Biochemist: A tyrosine sits amid the strands that form this site on acyl-coenzyme A thioesterase THEM4.

The target sequence is: MTDSIPAGFIPWLPKSQFMRHLTDLGAFYRREADNVLALRVNAAHGNMHGMAHGGLLATFADSALGFVIAEQAHVSVVTAQMSVEYLNAVKPGDWLEAHVQIDKQGKRLIYATCLLQVEGRSMLKASAVFAVRHAAVPASDG

The starting minibinder, 85 residues long, is: SDAEDQKEPDFDAGFTMANIARGFVEDVKSEAREHGGLLPLEDQEIFRKIFNQLFALATEERDRRRLLKGKKIIDSGTYDPAADQ

The predicted pose of the binder on its target:
């Protein structure tokens, strides 16, 4: 068990193949009470100059958005658009948390925001639009 | 349902700003229809914020005009389907 896992978090095993491969770089965690996702950033997440890779951060935000939408909205979705603002650098040792809010669930689209935070400070903001899928879900229209 | 497994780009090129704008307008209309043609004040506030976000991203005049159709409903708080003729 790695030290400094905050209380309330348990290991989270992503379901997608891509995200499962990312666990080779470090474990993901989930706070059971409210589905905040998290990881302890380490050197494998960054470049040789010591900062977390911007693509990793965007991928984590997108995955957290999708996870929370699936858990709360109970519909099948895909990312249609995501805007990313990089606000502060993330370093090895940081405990990075993904805080997701569904801003509106529409019939065709779901609008959501993710803040990646370290100790309450915002490091990245993702504003996203997800498309509601109608395929493969019999008898239900989201 | 597993939203992470379903984030594949297997949709067609329909994730353009045009398709997002159409989806946005349909969501505004659908919400109003569910309330007898009246958009609740809370929804007006939420959709206005989303409109501002999407409008800032839209660069084509046709997409901006489409979003503005949704804004009219948001600002008035009413939607009459007969007006879509």

How does it meet that tyrosine?

Structural biologist: The binder's Phe24 and Ile50 rest against it, the target's Tyr111, and the binder's Asp27 hydrogen-bonds to it. All structures and outcomes here are computed, not measured.

Biochemist: Is the Q6L variant a stronger binder?

Structural biologist: No, it should bind about as well. Neither glutamine nor leucine at this binder loop position keeps hold of the target, so the starting design remains the incumbent.

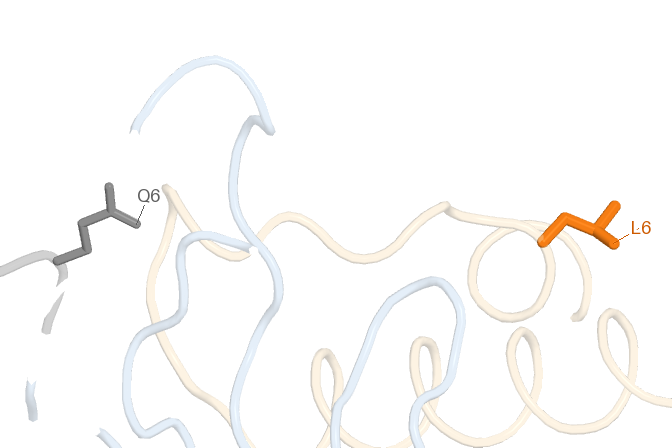
Q6L is overlaid on the new pose, old side chain gray and new orange, with no target residue (otherwise blue) near enough to draw. Dashes in these pictures mark polar contacts in a single prediction; the description keeps to bonds found in a majority of the models.

Biochemist: Would A3Y/D5L hurt how the binder sticks?

Structural biologist: No, no real effect is predicted. Neither loop position engages the target before or after. The pose shifts and binder Glu34 pairs with target Lys107, without apparent benefit.

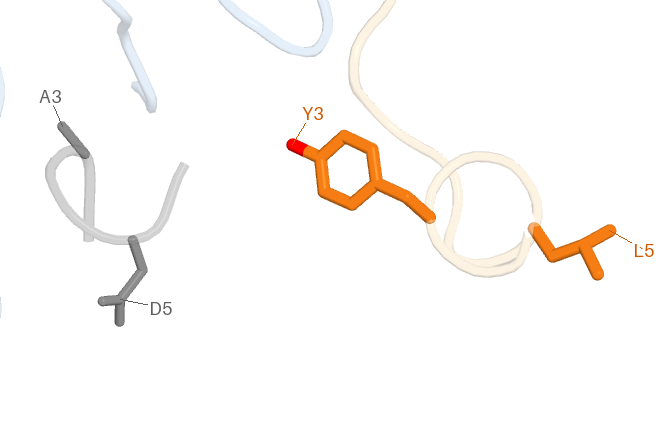
A3Y/D5L is shown in overlay, with no target residue in range.

Biochemist: Does the E26L variant bind less or more avidly than the incumbent?

Structural biologist: More avidly, by prediction. In the binder's first helix, Glu26 only grazes target Arg108, whereas Leu26 lies against it and makes a backbone hydrogen bond. The pose shifts, and that arginine gains a salt bridge to binder Asp27 and a hydrogen bond to binder Ser30. Leucine may support the arginine's hydrocarbon stem while polar neighbours hold its tip. This becomes the incumbent.

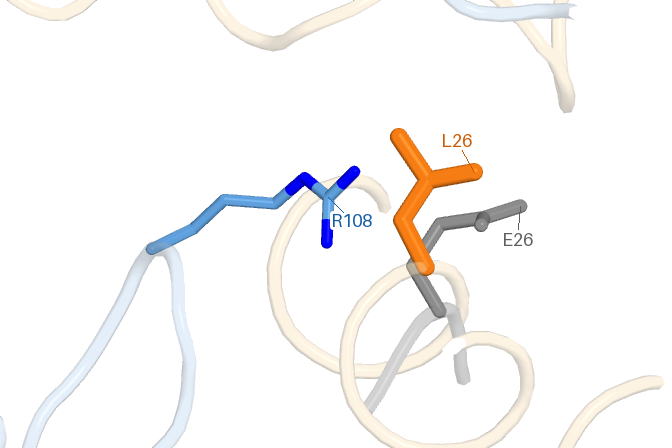
E26L is shown with target Arg108.

Biochemist: Is the binder improved by K7Y?

Structural biologist: It appears not; predicted binding is unchanged. Tyrosine reaches from the binder's loop to target Arg108, which lysine does not. However, binder Glu8 loses its salt bridge to that arginine, and binder Phe11 and Phe15 leave target Leu109 and Val78, respectively. Gain and losses may cancel.

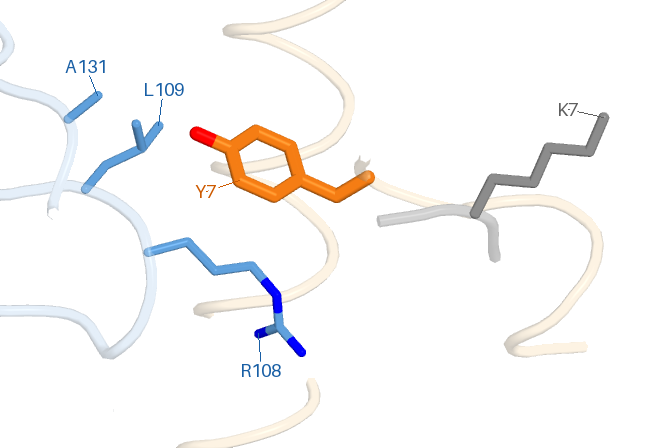
K7Y is overlaid beside target Arg108, Leu109 and Ala131.

Biochemist: Up, down or flat: how does F11I affect binding?

Structural biologist: Down, in the model. Phe11 in the binder's loop covers target Leu109 and Ala131; isoleucine keeps Ala131 but trades Leu109 for Arg133. Binder Asp27 also loses its hydrogen bond to target Tyr111. The broad ring probably fits this surface better than a shorter, branched chain.

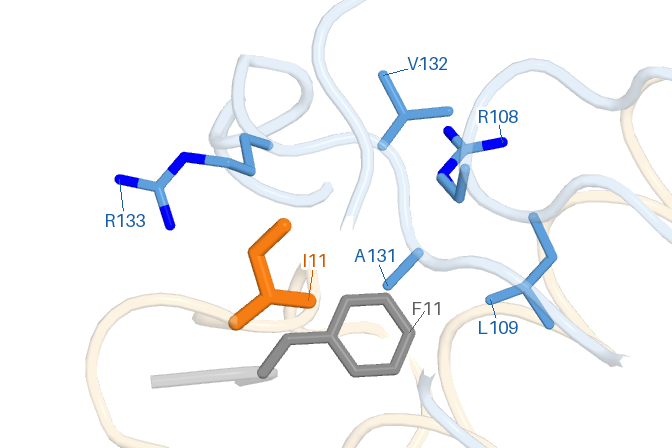
F11I is shown with target Arg108, Leu109, Ala131, Val132 and Arg133.

Biochemist: With Leu26 now in the binder, does Q6L make it stronger?

Structural biologist: No, expected binding is about the same. Both side chains again lack a lasting partner on the target.

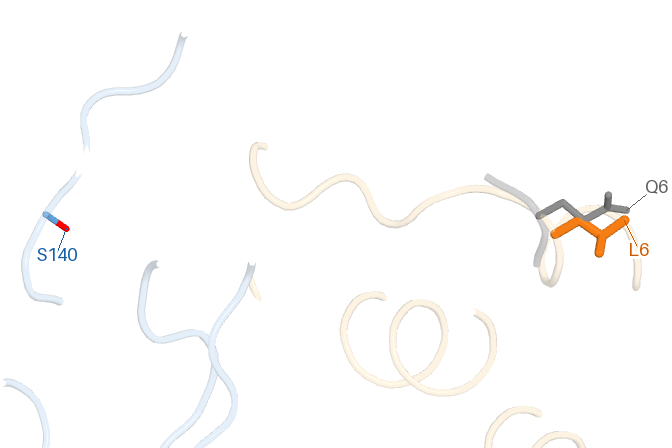
Q6L is shown with target Ser140.

Biochemist: Would Q6D/L57A hurt?

Structural biologist: No, the predictions suggest little effect. Binder position 6 stays free. In the second helix, alanine gives up most of Leu57's contact with target Gln81, and binder Ile46 leaves target Lys104. Binder Gln53 picks up target Gln81 and Ser83, perhaps compensating.

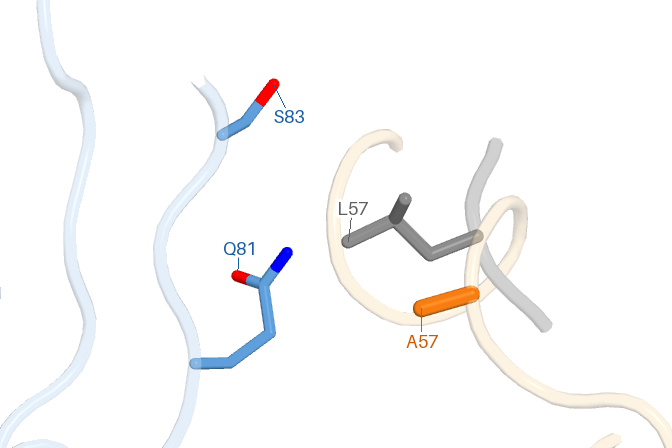
L57A is shown with target Gln81 and Ser83.

Biochemist: Does L26R/E31Y bind less or more avidly than the incumbent?

Structural biologist: About equally, as computed. Binder Arg26 loses leucine's hold on target Arg108, while Tyr31, also in the first helix, touches target Lys104 without glutamate's salt bridge. New packing elsewhere, including binder Asp27 against target Tyr111 and binder Asp43 against that lysine, may offset the losses.

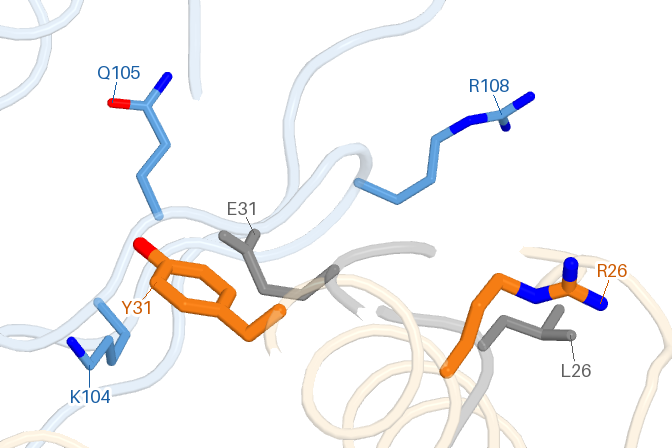
L26R/E31Y is shown with target Lys104, Gln105 and Arg108.

Biochemist: Is the binder improved by E8K/F11L?

Structural biologist: It appears not; predicted binding worsens. Binder Lys8 cannot reproduce glutamate's salt bridge to target Arg108, and Leu11 loses the ring's contacts with target Leu109 and Ala131. Binder Leu26's backbone hydrogen bond goes too. The loop seems to lose its grip, though neither change can be blamed alone.

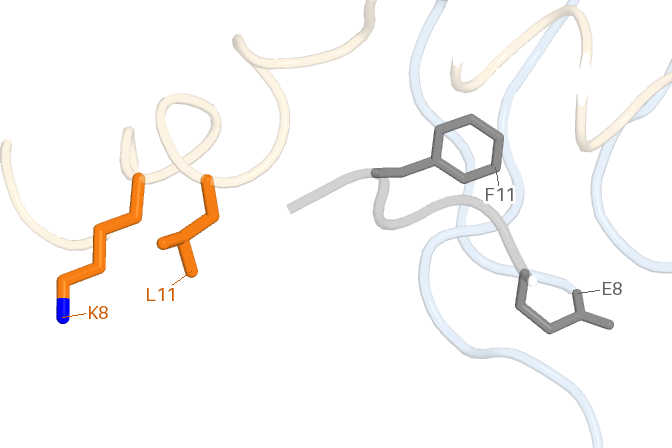
E8K/F11L is shown in overlay, with no target residue close enough to draw.

Biochemist: Up, down or flat for I50Y?

Structural biologist: Up, by a large predicted margin. Ile50, in the binder's second helix, touches only target Tyr111. Tyrosine keeps that contact, extends across target Asp103, Ser127 and Val129, and hydrogen-bonds to Asp103, Thr113 and the backbone of Ala112. Binder Lys49 also pairs with that aspartate. A ring tipped with a hydroxyl plausibly suits these strands, where greasy and polar groups lie together. The incumbent now carries E26L/I50Y.

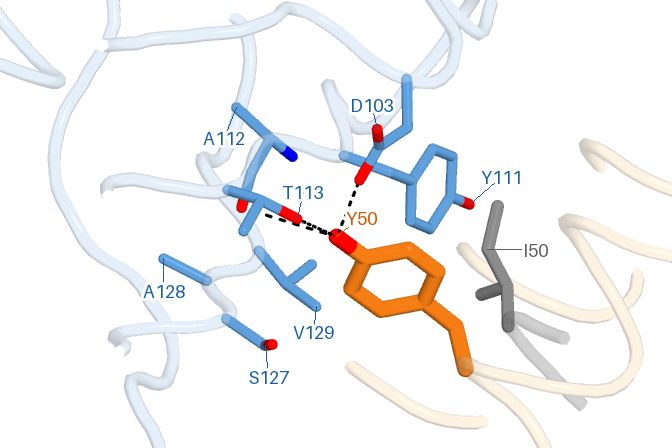
I50Y is shown with target Asp103, Tyr111, Ala112, Thr113, Ser127, Ala128 and Val129.

Biochemist: Is the F47E/L54F variant a stronger binder?

Structural biologist: No, it is predicted to be far weaker. In the incumbent's second helix, Phe47 leans on target Lys104 and Tyr111, and Leu54 on target Gln81. The variant cannot be placed reliably, so its contacts are unknown. Burying a charge at 47 or crowding 54 could each be responsible.

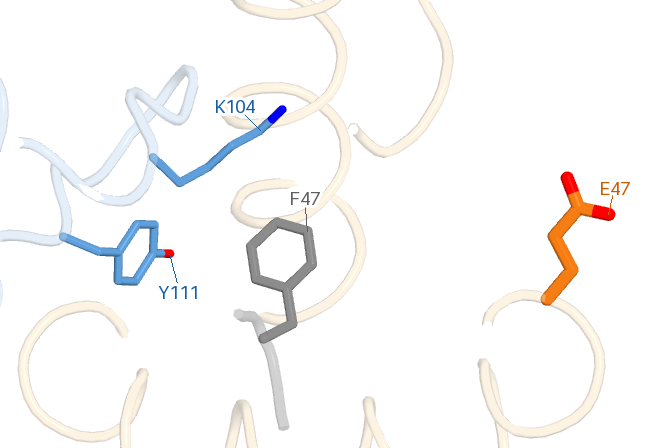
F47E is laid onto the earlier pose beside target Lys104 and Tyr111.

Biochemist: Would E45R hurt?

Structural biologist: No, no real effect is expected. Although it reverses a charge on the binder's second helix, neither side chain consistently meets the target.

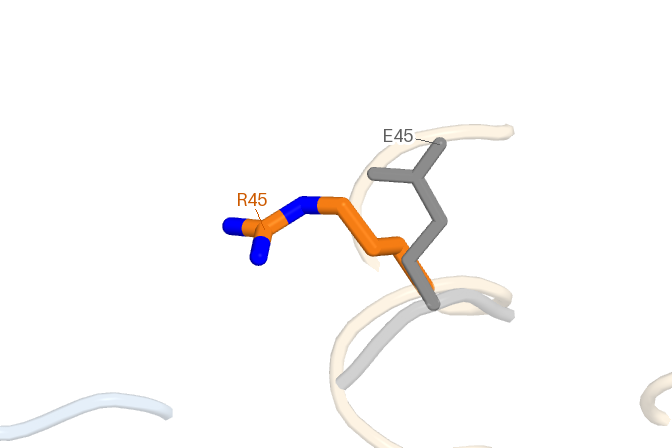
E45R is shown with no target residue nearby.

Biochemist: Does R62E bind less or more avidly?

Structural biologist: About equally, in the model. This position in the binder's third helix has no stable target contact with either charge.

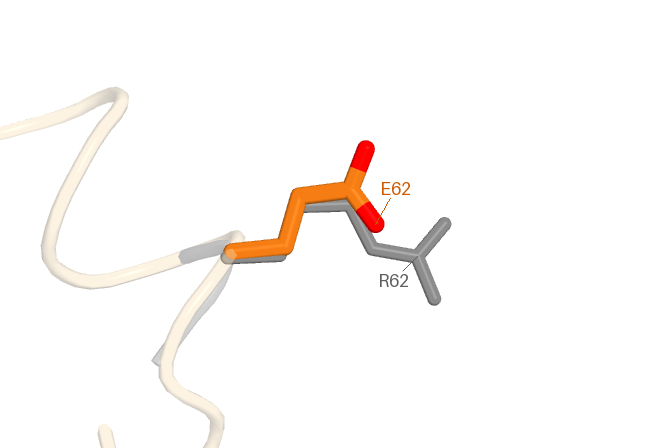
R62E is shown with no target residue in range.

Biochemist: Is the binder improved by L54D?

Structural biologist: It appears not; computed binding worsens sharply. Leucine sits against target Gln81, which aspartate scarcely reaches. The neighbouring binder Gln53 also loses its hydrogen bond to Gln81 and its packing there and on target Ser127. A short, charged side chain probably cannot support this stretch of the interface as leucine does.

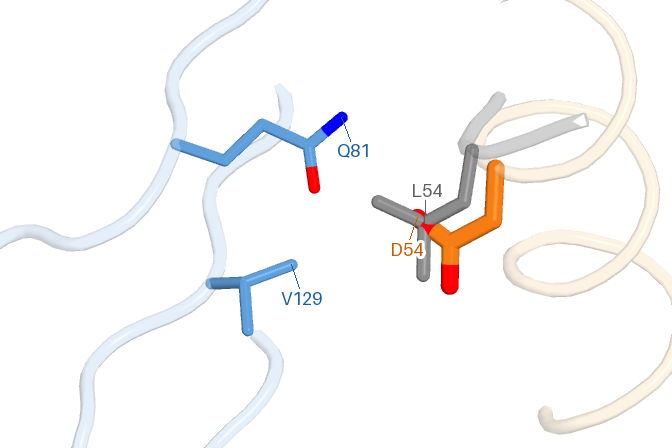
L54D is shown with target Gln81 and Val129.

Biochemist: Up, down or flat for F15V/E45R?

Structural biologist: Up, by prediction. Phe15 in the binder's loop spans target Val78, Ala80 and Ala131, while valine keeps only Ala80; binder Arg45 stays free. Elsewhere, binder Asp12 gains contact with target His134, and binder Lys49 hydrogen-bonds to target Ser127. Since E45R alone is neutral, F15V is the likelier cause, perhaps letting its surroundings settle, though it is not tested alone. Both changes join the incumbent.

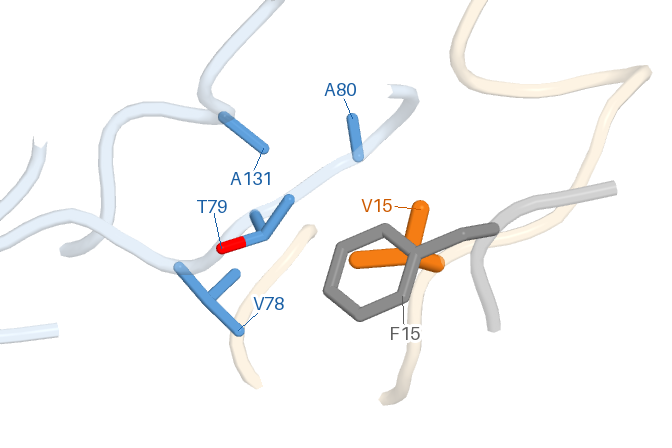
F15V is shown with target Val78, Thr79, Ala80 and Ala131.

Biochemist: Is the E8D/E31Y variant stronger?

Structural biologist: No, it is modelled as far weaker. The shorter binder Asp8 loses the salt bridge to target Arg108. Binder Tyr31 forfeits the one to target Lys104, though it still touches it and hydrogen-bonds to target Gln105's backbone. The pose shifts, and binder Pro9 and Phe11 come off the arginine. Each bridge disappears in an earlier variant without net cost, so their joint loss or the loop's displacement may be what matters.

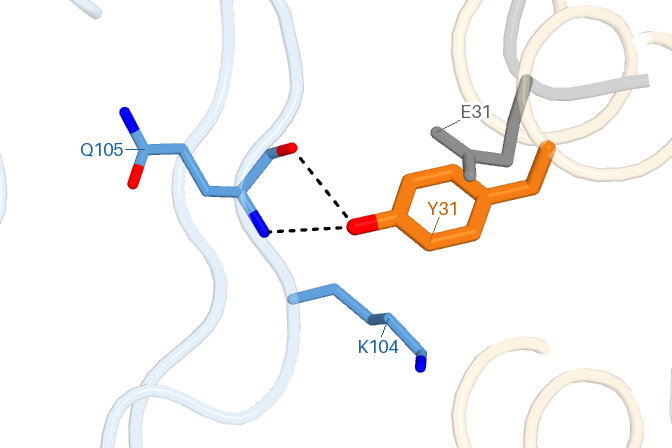
E31Y is shown with target Lys104 and Gln105.

Biochemist: Would Q53I hurt?

Structural biologist: No, little effect is predicted. Gln53 in the binder's second helix hydrogen-bonds to target Gln81 and the backbone of Ser127, and touches Ser83. Isoleucine retains only packing against Gln81, which binder Leu54 now leaves. The contacts don't explain this tolerance.

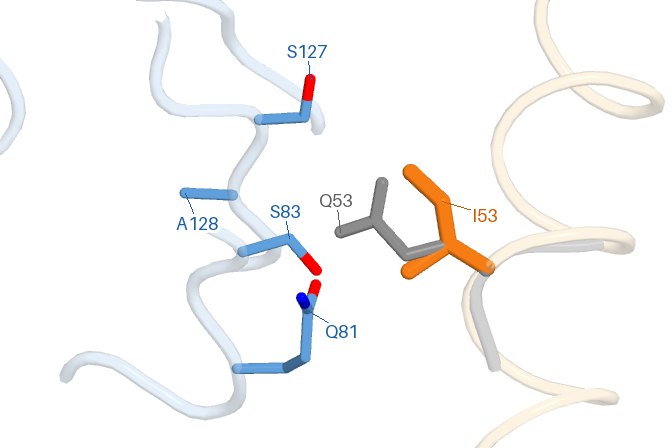
Q53I is shown with target Gln81, Ser83, Ser127 and Ala128.

Biochemist: Does F24L bind less or more avidly than the incumbent?

Structural biologist: About equally, as predicted. Leucine in the binder's first helix meets target Tyr111 as phenylalanine does, suggesting that this contact needs no aromatic ring. The incumbent stands.

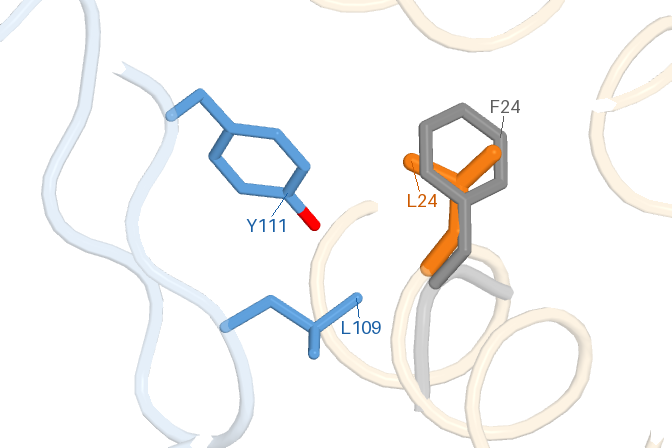
F24L is shown with target Leu109 and Tyr111.

Biochemist: Which design is best overall?

Structural biologist: The one carrying F15V/E26L/E45R/I50Y, with a confidently modelled interface and far better predicted binding than the start.

Its sequence is: SDAEDQKEPDFDAGVTMANIARGFVLDVKSEAREHGGLLPLEDQRIFRKYFNQLFALATEERDRRRLLKGKKIIDSGTYDPAADQ

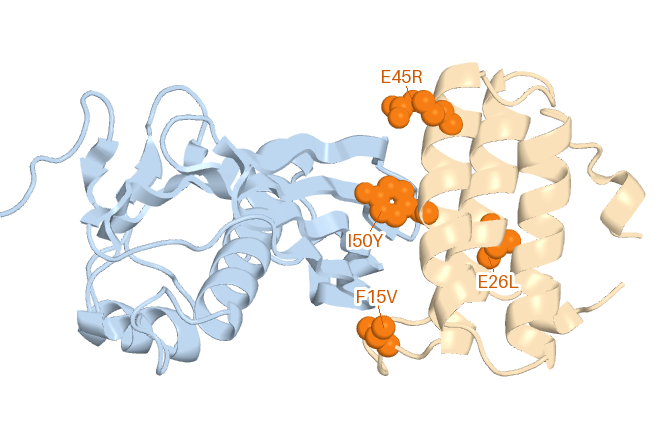
The final complex is shown with the target pale blue, the binder pale orange and side chains that differ from the start as orange spheres.

Biochemist: What does this target want from a binder?

Structural biologist: The predictions favor tyrosine at binder position 50, combining packing on target Tyr111 with hydrogen bonds to the surrounding strands. Binder Phe47 and a hydrophobic residue at 24 flank the same target tyrosine. They also favor enclosing target Arg108 with the binder's nonpolar Leu26 and Phe11 and its polar Glu8, Asp27 and Ser30. Binder Glu31 and Asp43 complement target Lys104. Leucine suits binder position 54, and the smaller valine appears to suit 15.

They disfavor aspartate at 54, isoleucine for the ring at 11, and the combinations E8K/F11L, F47E/L54F and E8D/E31Y. Changes at binder positions with no lasting target contact, such as 6, 45 and 62, are expected to offer little on their own.